User: A leucine sits at the very end of my target, the core-binding domain of tyrosine recombinase XerC from Leptospira interrogans serogroup Icterohaemorrhagiae serovar Lai. How does this 92-residue minibinder meet it and the surface nearby?

Target: ESLNETAKKFINYLKIEKNYSQNTINAYSIDLKFFFEFCEKEQLDIFQIEPVDIRSYFAYLAKKHEIDRRSQSRKLSSLRTFYKVLL

Starting binder: KKELEESRKLVKKHLAALEKLVSKAEKAGKEVDLKEFADAVKDVASAALAPFTDDELDRLADVFKRVEALNPGAGPTVKRAKIAVKVKNYTL

Modelled complex:
């Protein structure tokens, strides 16, 4: 279950099953990278994530990057998709 | 909204199908096929456009417990199913 293998599955799902544009796939990939970096920084296991961890992530994004509602919605969608693909 | 109504009907349908998959395995005295289980959970999660009701969450929790009872090696798959449901529910 390497992150590299998981990332490949995620990208393939977006391309093949969702038929998303390359621009959308790139955006989701960037979203996932931010989430992975947050988890590494906070020493969180992405395979044991809890709602409080997700809440902390979005609080962190708001503080550091001042994200807007559209960006937050996309990042929520990418997280939902990521964990569905992991299953 | 029509989309939300359709979503709730689809969640109901897929959750029932998931329960039936597990019940069938229990009646046969066999392990549930974990690929079929994972796919059925994905169907439930994909159908939802609003957070799951307490009844739906209780039914999902019951299914997960029953699968672990039937399949000694199901732990990792059930953990991932729980996370997928939890993330979907929290983010809607």
């Amino acid at each position: 279950e390497s992150l590299n293998e998981t990332a490949k599955k995620f990208i393939n799902y977006l391309k093949i099953e969702k038929n998303y544009s390359q621009n959308t796939i790139n955006a989701y990939s960037i979203d996932l990278k931010f989430f992975f970096e947050f988890c590494e920084k906070e020493q969180l296991d992405i395979f044991q994530i809890e709602p409080v961890d997700i809440r902390s992530y979005f609080a962190y994004l708001a503080k550091k990057h001042e994200i807007d509602r559209r960006s937050q919605s996309r990042k929520l969608s990418s997280l939902r998709t990521f964990y569905k693909v992991l299953l | 909204k029509k989309e939300l109504e359709e979503s709730r009907k689809l969640v109901k349908k897929h959750l029932a199908a998931l329960e039936k998959l597990v019940s069938k395995a229990e009646k046969a005295g066999k392990e549930v096929d974990l690929k079929e289980f994972a796919d059925a959970v994905k169907d439930v999660a994909s159908a939802a456009l609003a957070p799951f009701t307490d009844d739906e969450l209780d039914r999902l929790a019951d299914v997960f417990k029953r699968v672990e009872a039937l399949n000694p090696g199901a732990g990792p798959t059930v953990k991932r199913a729980k996370i997928a449901v939890k993330v979907k529910n929290y983010t809607l």

Reply: Every structure and outcome here is computed, and none comes from an assay. That leucine, target L87, lies against binder A38, V41 and K42 on helix 2 and R80 and A81 on helix 4. Further along helix 4, binder I83 rests on target Y83, and V87 meets target I54, R80 and Y83. In the following loop, Y90 and T91 hydrogen-bond to target R55 and R80, respectively.

User: What does the binder mutant K42->Y/I83->L do?

Reply: It is predicted to bind far worse, with no reliable placement on the target. Binder K42 lies along target K84 and L87, and I83 against target Y83. A rigid ring or a differently branched chain may spoil those fits, but the two effects cannot be separated.

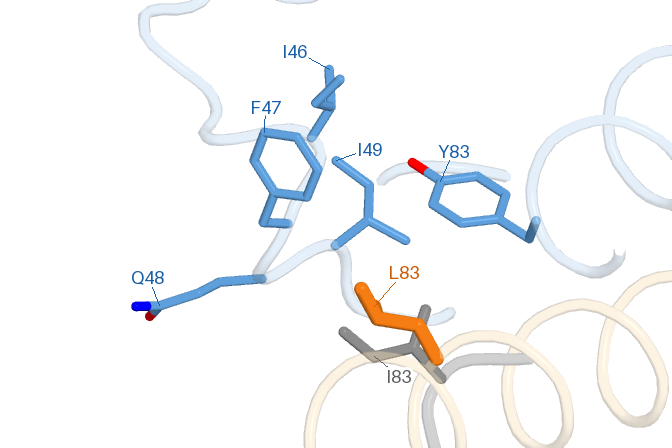
I83->L beside target I46, F47, Q48, I49 and Y83, with the old side chain gray, the new one orange and target residues blue. Only one of the repeated predictions is pictured each time, with dashes for its possible hydrogen bonds; the text counts only contacts that most of the models share.

User: And K79->E/A81->L, on helix 4?

Reply: This comes out far behind the start in the prediction, and its position is uncertain. Binder K79 only grazes target F47 and Q48, while A81 sits against target L87. Leucine might crowd that spot, though the charge reversal could also matter.

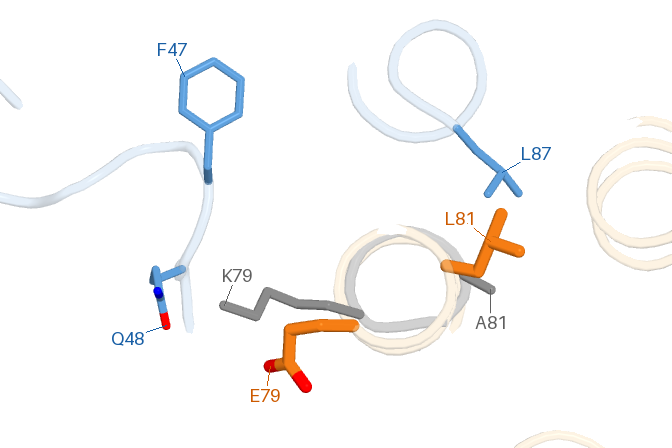
K79->E/A81->L laid onto the earlier design's pose, near target F47, Q48 and L87.

User: How about R80->K/K86->F/V87->K?

Reply: It is expected to be a much weaker binder, with no convincing complex. It shortens a side chain touching target L87, removes the salt bridge to target E50, and puts a charge where valine meets target I54 and Y83. Burying that lysine is plausibly costly.

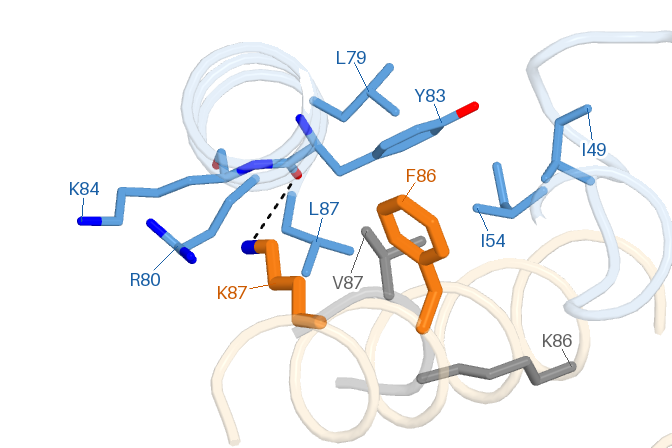
V87->K and K86->F, with target residues including I54, R80 and Y83.

User: What happens with K79->L/R80->N?

Reply: The pair is predicted to be very harmful, leaving no dependable pose. Binder R80 lays its long side chain on target L87, and short, polar asparagine probably covers that leucine poorly. The share due to K79->L is unknown.

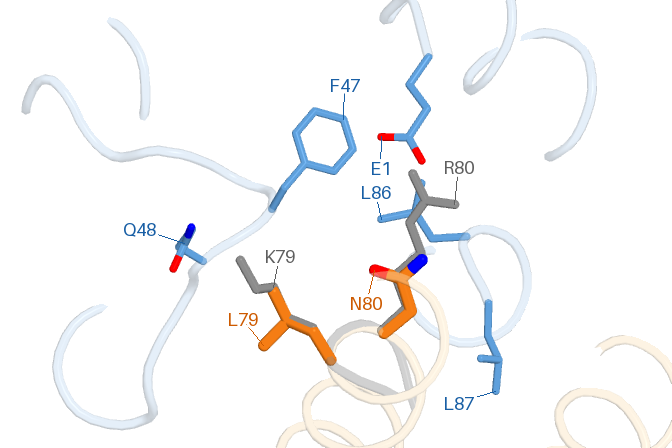
K79->L/R80->N overlaid on the earlier pose, near target F47, Q48, L86 and L87.

User: And K42->M/V87->A?

Reply: This mutant is predicted to bind far worse and cannot be placed with confidence. Methionine removes the charge beside target K84 and L87, and alanine offers less surface to target I54, R80 and Y83. An underfilled hydrophobic patch is one possible cause.

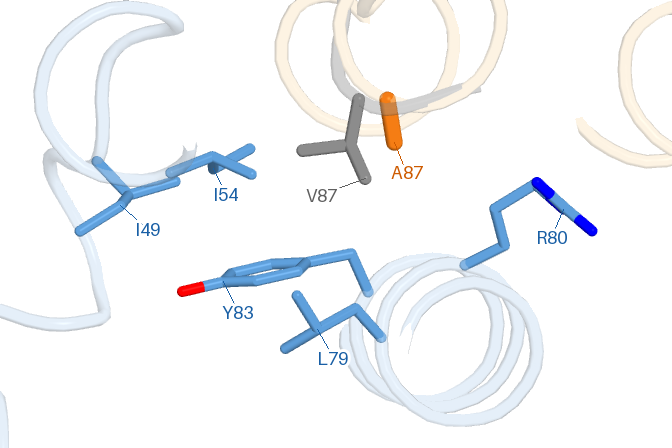
V87->A overlaid on the earlier pose, among target I49, I54, L79, R80 and Y83.

User: What about K79->Q/R80->L?

Reply: It comes out ahead in the prediction and becomes the best design so far. Binder Q79 hydrogen-bonds to the backbone of target F47, a residue the lysine only brushes. Binder L80 keeps arginine's contact with target L87 and adds F47 and L86. Leucine seems suited to these nonpolar neighbours, though either mutation may contribute. Both carry forward.

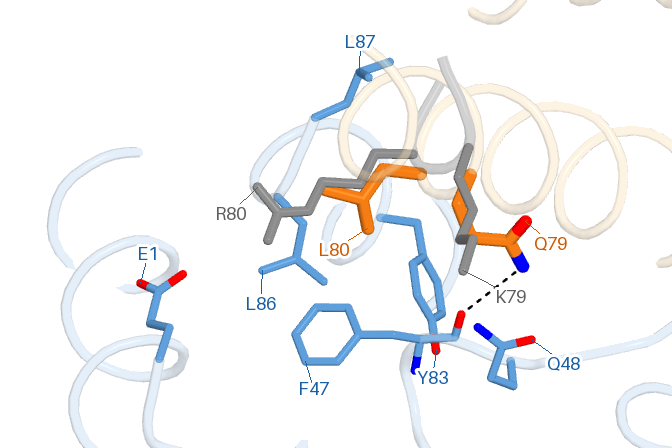
K79->Q/R80->L with target F47, Q48, Y83, L86 and L87.

User: What does adding A45->V/K86->N do?

Reply: The result is expected to be a stronger binder, so both mutations join the best design so far. On helix 2, V45 just reaches target K84, where alanine has no steady contact. Binder N86 still touches target P51 but gives up the E50 salt bridge. Binder I83 gains target I49, and Q79 loses its hydrogen bond. These exchanges do not clearly explain the gain.

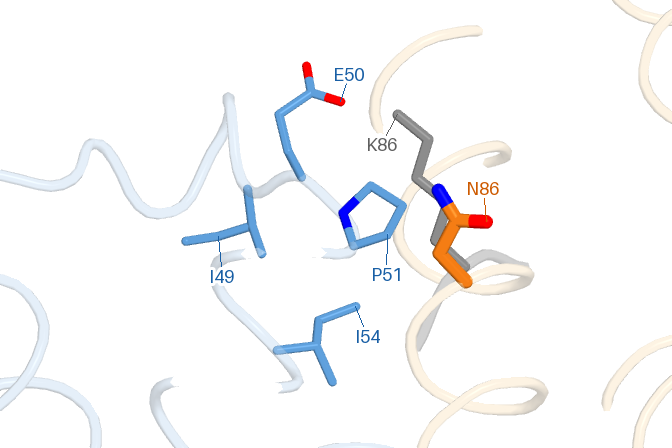
K86->N beside target I49, E50, P51 and I54.

User: And A38->F/N86->I/T91->I?

Reply: It is predicted to bind far worse than the best design so far, with no trustworthy pose. The old residues touch target L87, P51 and L76, respectively. Binder T91 also hydrogen-bonds to target R80, so losing its hydroxyl may hurt, but no single cause is isolated.

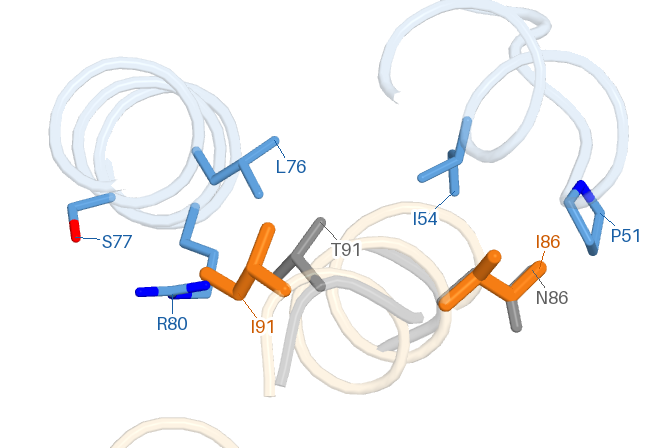
T91->I and N86->I overlaid on the earlier pose, near target P51, I54, L76 and R80.

User: How does I83->F/L92->Y fare?

Reply: It comes out far behind in the prediction. Binder F83 keeps target I49 and Y83 but loses F47. In the loop, Y92 meets target R69, whereas leucine skims target R80. Binder Y90 and T91 slip off target P51 and L76. Despite new backbone hydrogen bonds to target R80, the rings may shift the binder into a poorer fit.

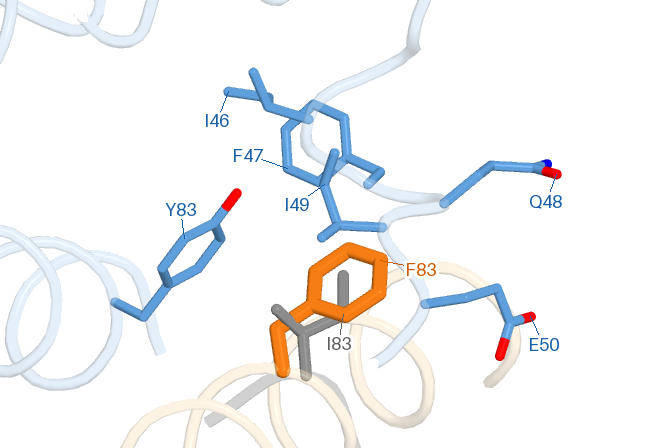
I83->F with target residues including F47, I49 and Y83.

User: What about L80->F/L92->G?

Reply: The pair is predicted to be harmless but brings no gain, and is not kept. Binder F80 holds target F47 and L87 while losing L86, and G92 drops a faint contact with target R80. Binder position 80 apparently accepts more than one large hydrophobic shape.

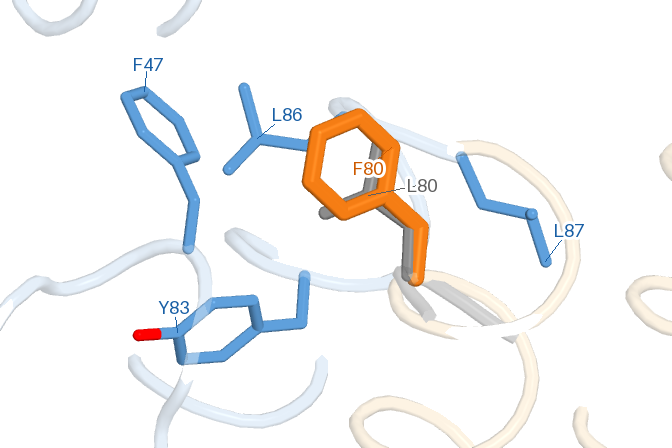
L80->F beside target F47, Y83, L86 and L87.

User: And V87->S/L92->G?

Reply: This is expected to be a much weaker binder, without a credible placement. Since L92->G is tolerated in the previous mutant, suspicion falls on serine. Binder V87 nestles among target I54, L79, R80 and Y83, where a small polar group would likely leave a gap.

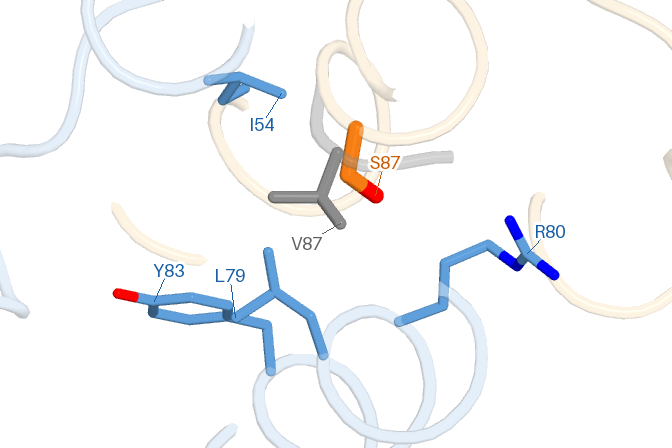
V87->S overlaid on the earlier pose, among target I54, L79, R80 and Y83.

User: What does K88->R/Y90->A do?

Reply: It comes out about level in the prediction and is not carried forward. Binder R88 adds packing against target R80 but, like lysine, puts positive charge beside it. Binder A90 touches target I54 in place of tyrosine's contact with P51, suggesting that the ring is dispensable here.

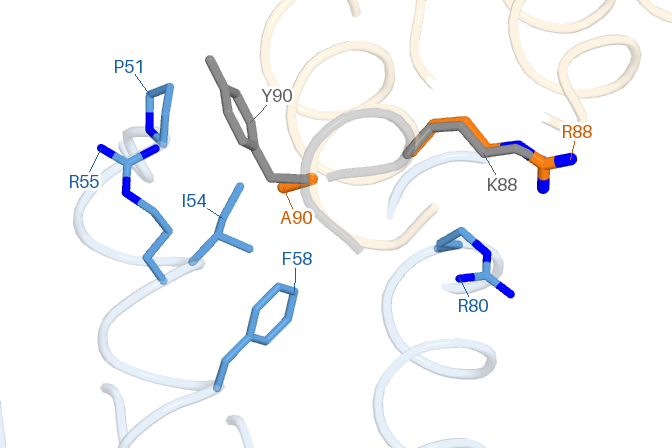
K88->R/Y90->A with target P51, I54, R55, F58 and R80.

User: And E6->A/K9->A/F37->Y?

Reply: It is predicted to bind about as well, so the best design so far stands. These positions on helices 1 and 2 make no lasting target contact before or after, which probably explains their indifference.

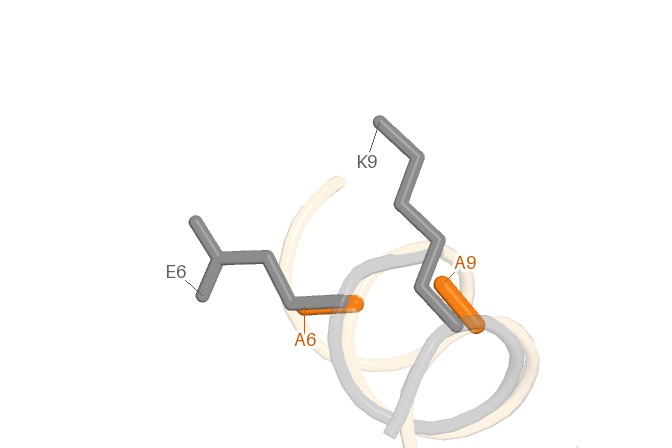
E6->A and K9->A, with no target residue close enough to draw.

User: How about L80->V/V87->Y?

Reply: Together they are predicted to be very harmful, and no reliable complex emerges. Valine may fall short of target F47, L86 and L87, which leucine reaches. Tyrosine may bury an unpaired hydroxyl near target I54 and L79, where valine presents only hydrocarbon. Either could be responsible.

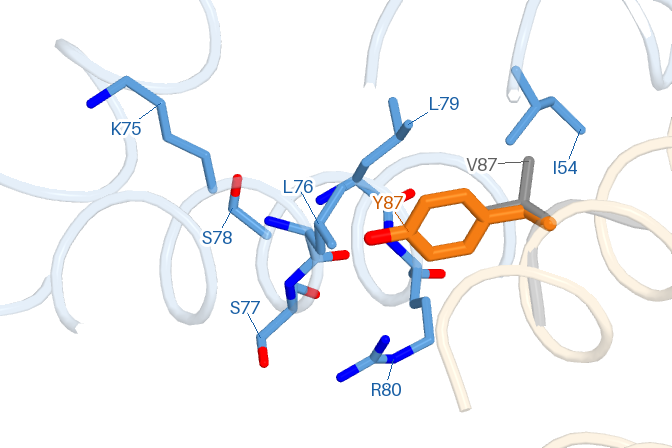
V87->Y overlaid on the earlier pose, near target I54, L76, L79 and R80.

User: What happens with S46->Y/L80->R?

Reply: This mutant is predicted to bind worse. On helix 2, serine's hydrogen bond to target K84 gives way to a glancing touch. The restored arginine reaches target L86 and L87 but misses F47, and binder A81 loses target L87. Both polar and nonpolar losses plausibly contribute.

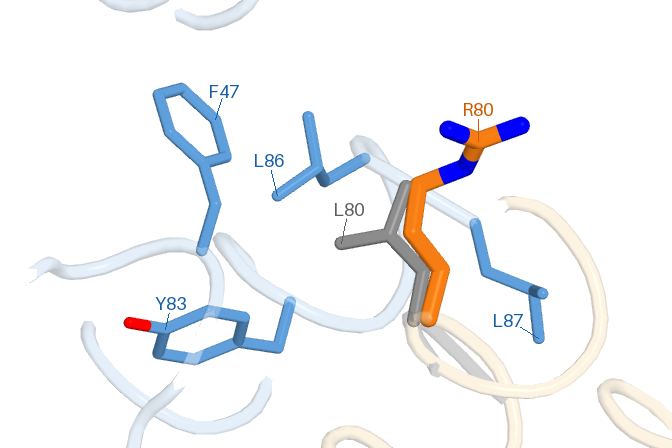
L80->R beside target F47, Y83, L86 and L87.

User: And A38->G/I83->H/V87->F?

Reply: It comes out far behind in the prediction, with its pose unresolved. Glycine removes the methyl touching target L87 and can loosen a helix. Histidine brings polarity to target F47, I49 and Y83, and phenylalanine enlarges the side chain facing target I54 and L79. This mutant alone cannot apportion the blame.

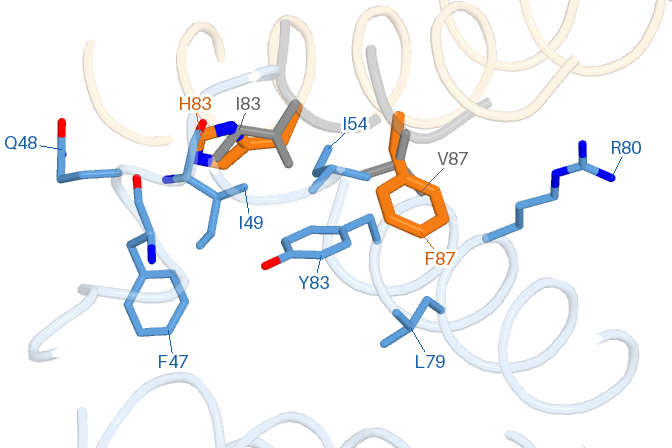
V87->F and I83->H, with target residues including F47, I49, I54, L79 and Y83.

User: What about T77->D/Y90->S?

Reply: It is expected to be a far weaker binder, lacking any settled placement. On helix 4, T77 lightly touches target L87, while loop residue Y90 rests on target P51. Because an earlier mutant tolerates losing that ring, aspartate is the likelier problem, perhaps through its charge or its poor fit to a helix.

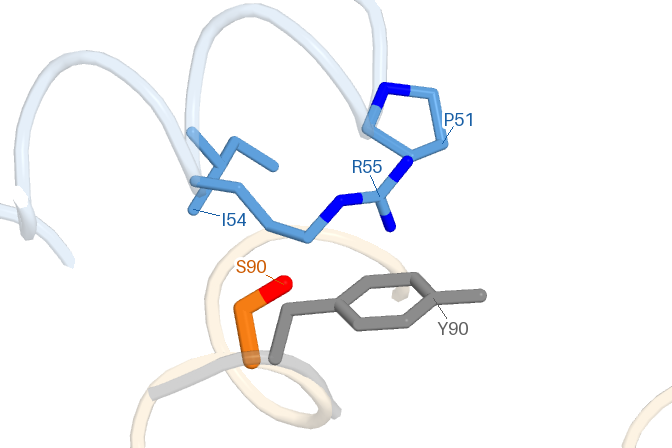
Y90->S overlaid on the earlier pose, near target P51, I54 and R55.

User: And A38->Y/T77->M/V87->F?

Reply: This is predicted to bind far better and becomes the best design so far. Binder F87 keeps valine's contacts with target I54, L79, R80 and Y83, adds F35 and I49, and makes a backbone hydrogen bond to target R80. Binder Y38 stays on target L87, which A84 now touches in place of A81, while M77 has no steady contact. Binder Q79 hydrogen-bonds to the backbone of target I49.

Fuller packing of a hydrophobic pocket is a reasonable explanation. However, V87->F is never isolated, and it fares badly alongside A38->G/I83->H, so its surroundings seem to matter.

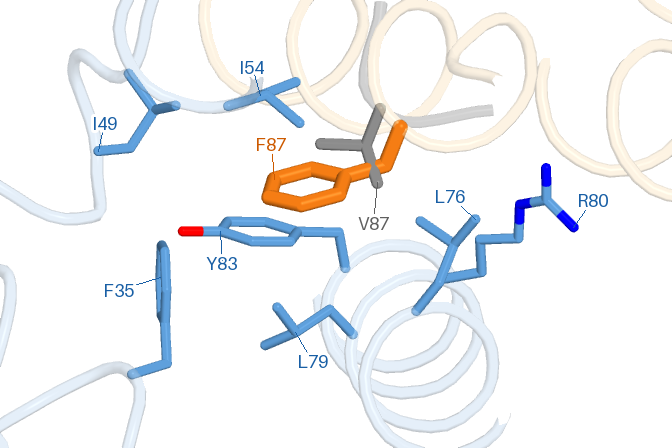
V87->F among target F35, I49, I54, L76, L79, R80 and Y83.

User: Which design is best overall?

Reply: That one, which carries A38->Y/A45->V/T77->M/K79->Q/R80->L/K86->N/V87->F. It is expected to be a far stronger binder than the start, and its interface is modelled with confidence.

Final binder: KKELEESRKLVKKHLAALEKLVSKAEKAGKEVDLKEFYDAVKDVVSAALAPFTDDELDRLADVFKRVEALNPGAGPMVQLAKIAVNFKNYTL

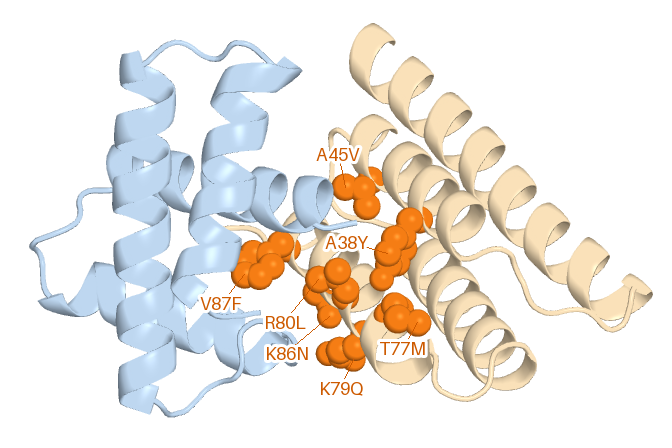
The whole final complex, with the target pale blue, the binder pale orange and side chains that differ from the start as orange spheres.

User: So what does this target want from a binder?

Reply: The predictions favor a hydrophobic face on helix 4, although every mutation comes in company, so individual preferences are inferred. Binder position 87 does best with phenylalanine in the pocket of target F35, I49, I54, L79, R80 and Y83. Position 83 favors isoleucine against target F47, I49 and Y83, and position 80 takes leucine or phenylalanine beside target L87.

On helix 2, binder Y38, V41 and K42 also cover that leucine. Polar support comes from binder S46 and Q79, bonding to target K84 and the I49 backbone, and from binder backbone bonds to target R80. The salt bridge to target E50 appears dispensable.

The predictions disfavor mutants with alanine, serine, lysine or tyrosine at binder position 87, leucine, phenylalanine or histidine at 83, and short or charged side chains at 80. They also argue for caution in replacing binder K42 or S46, enlarging A81, or placing aspartate at 77.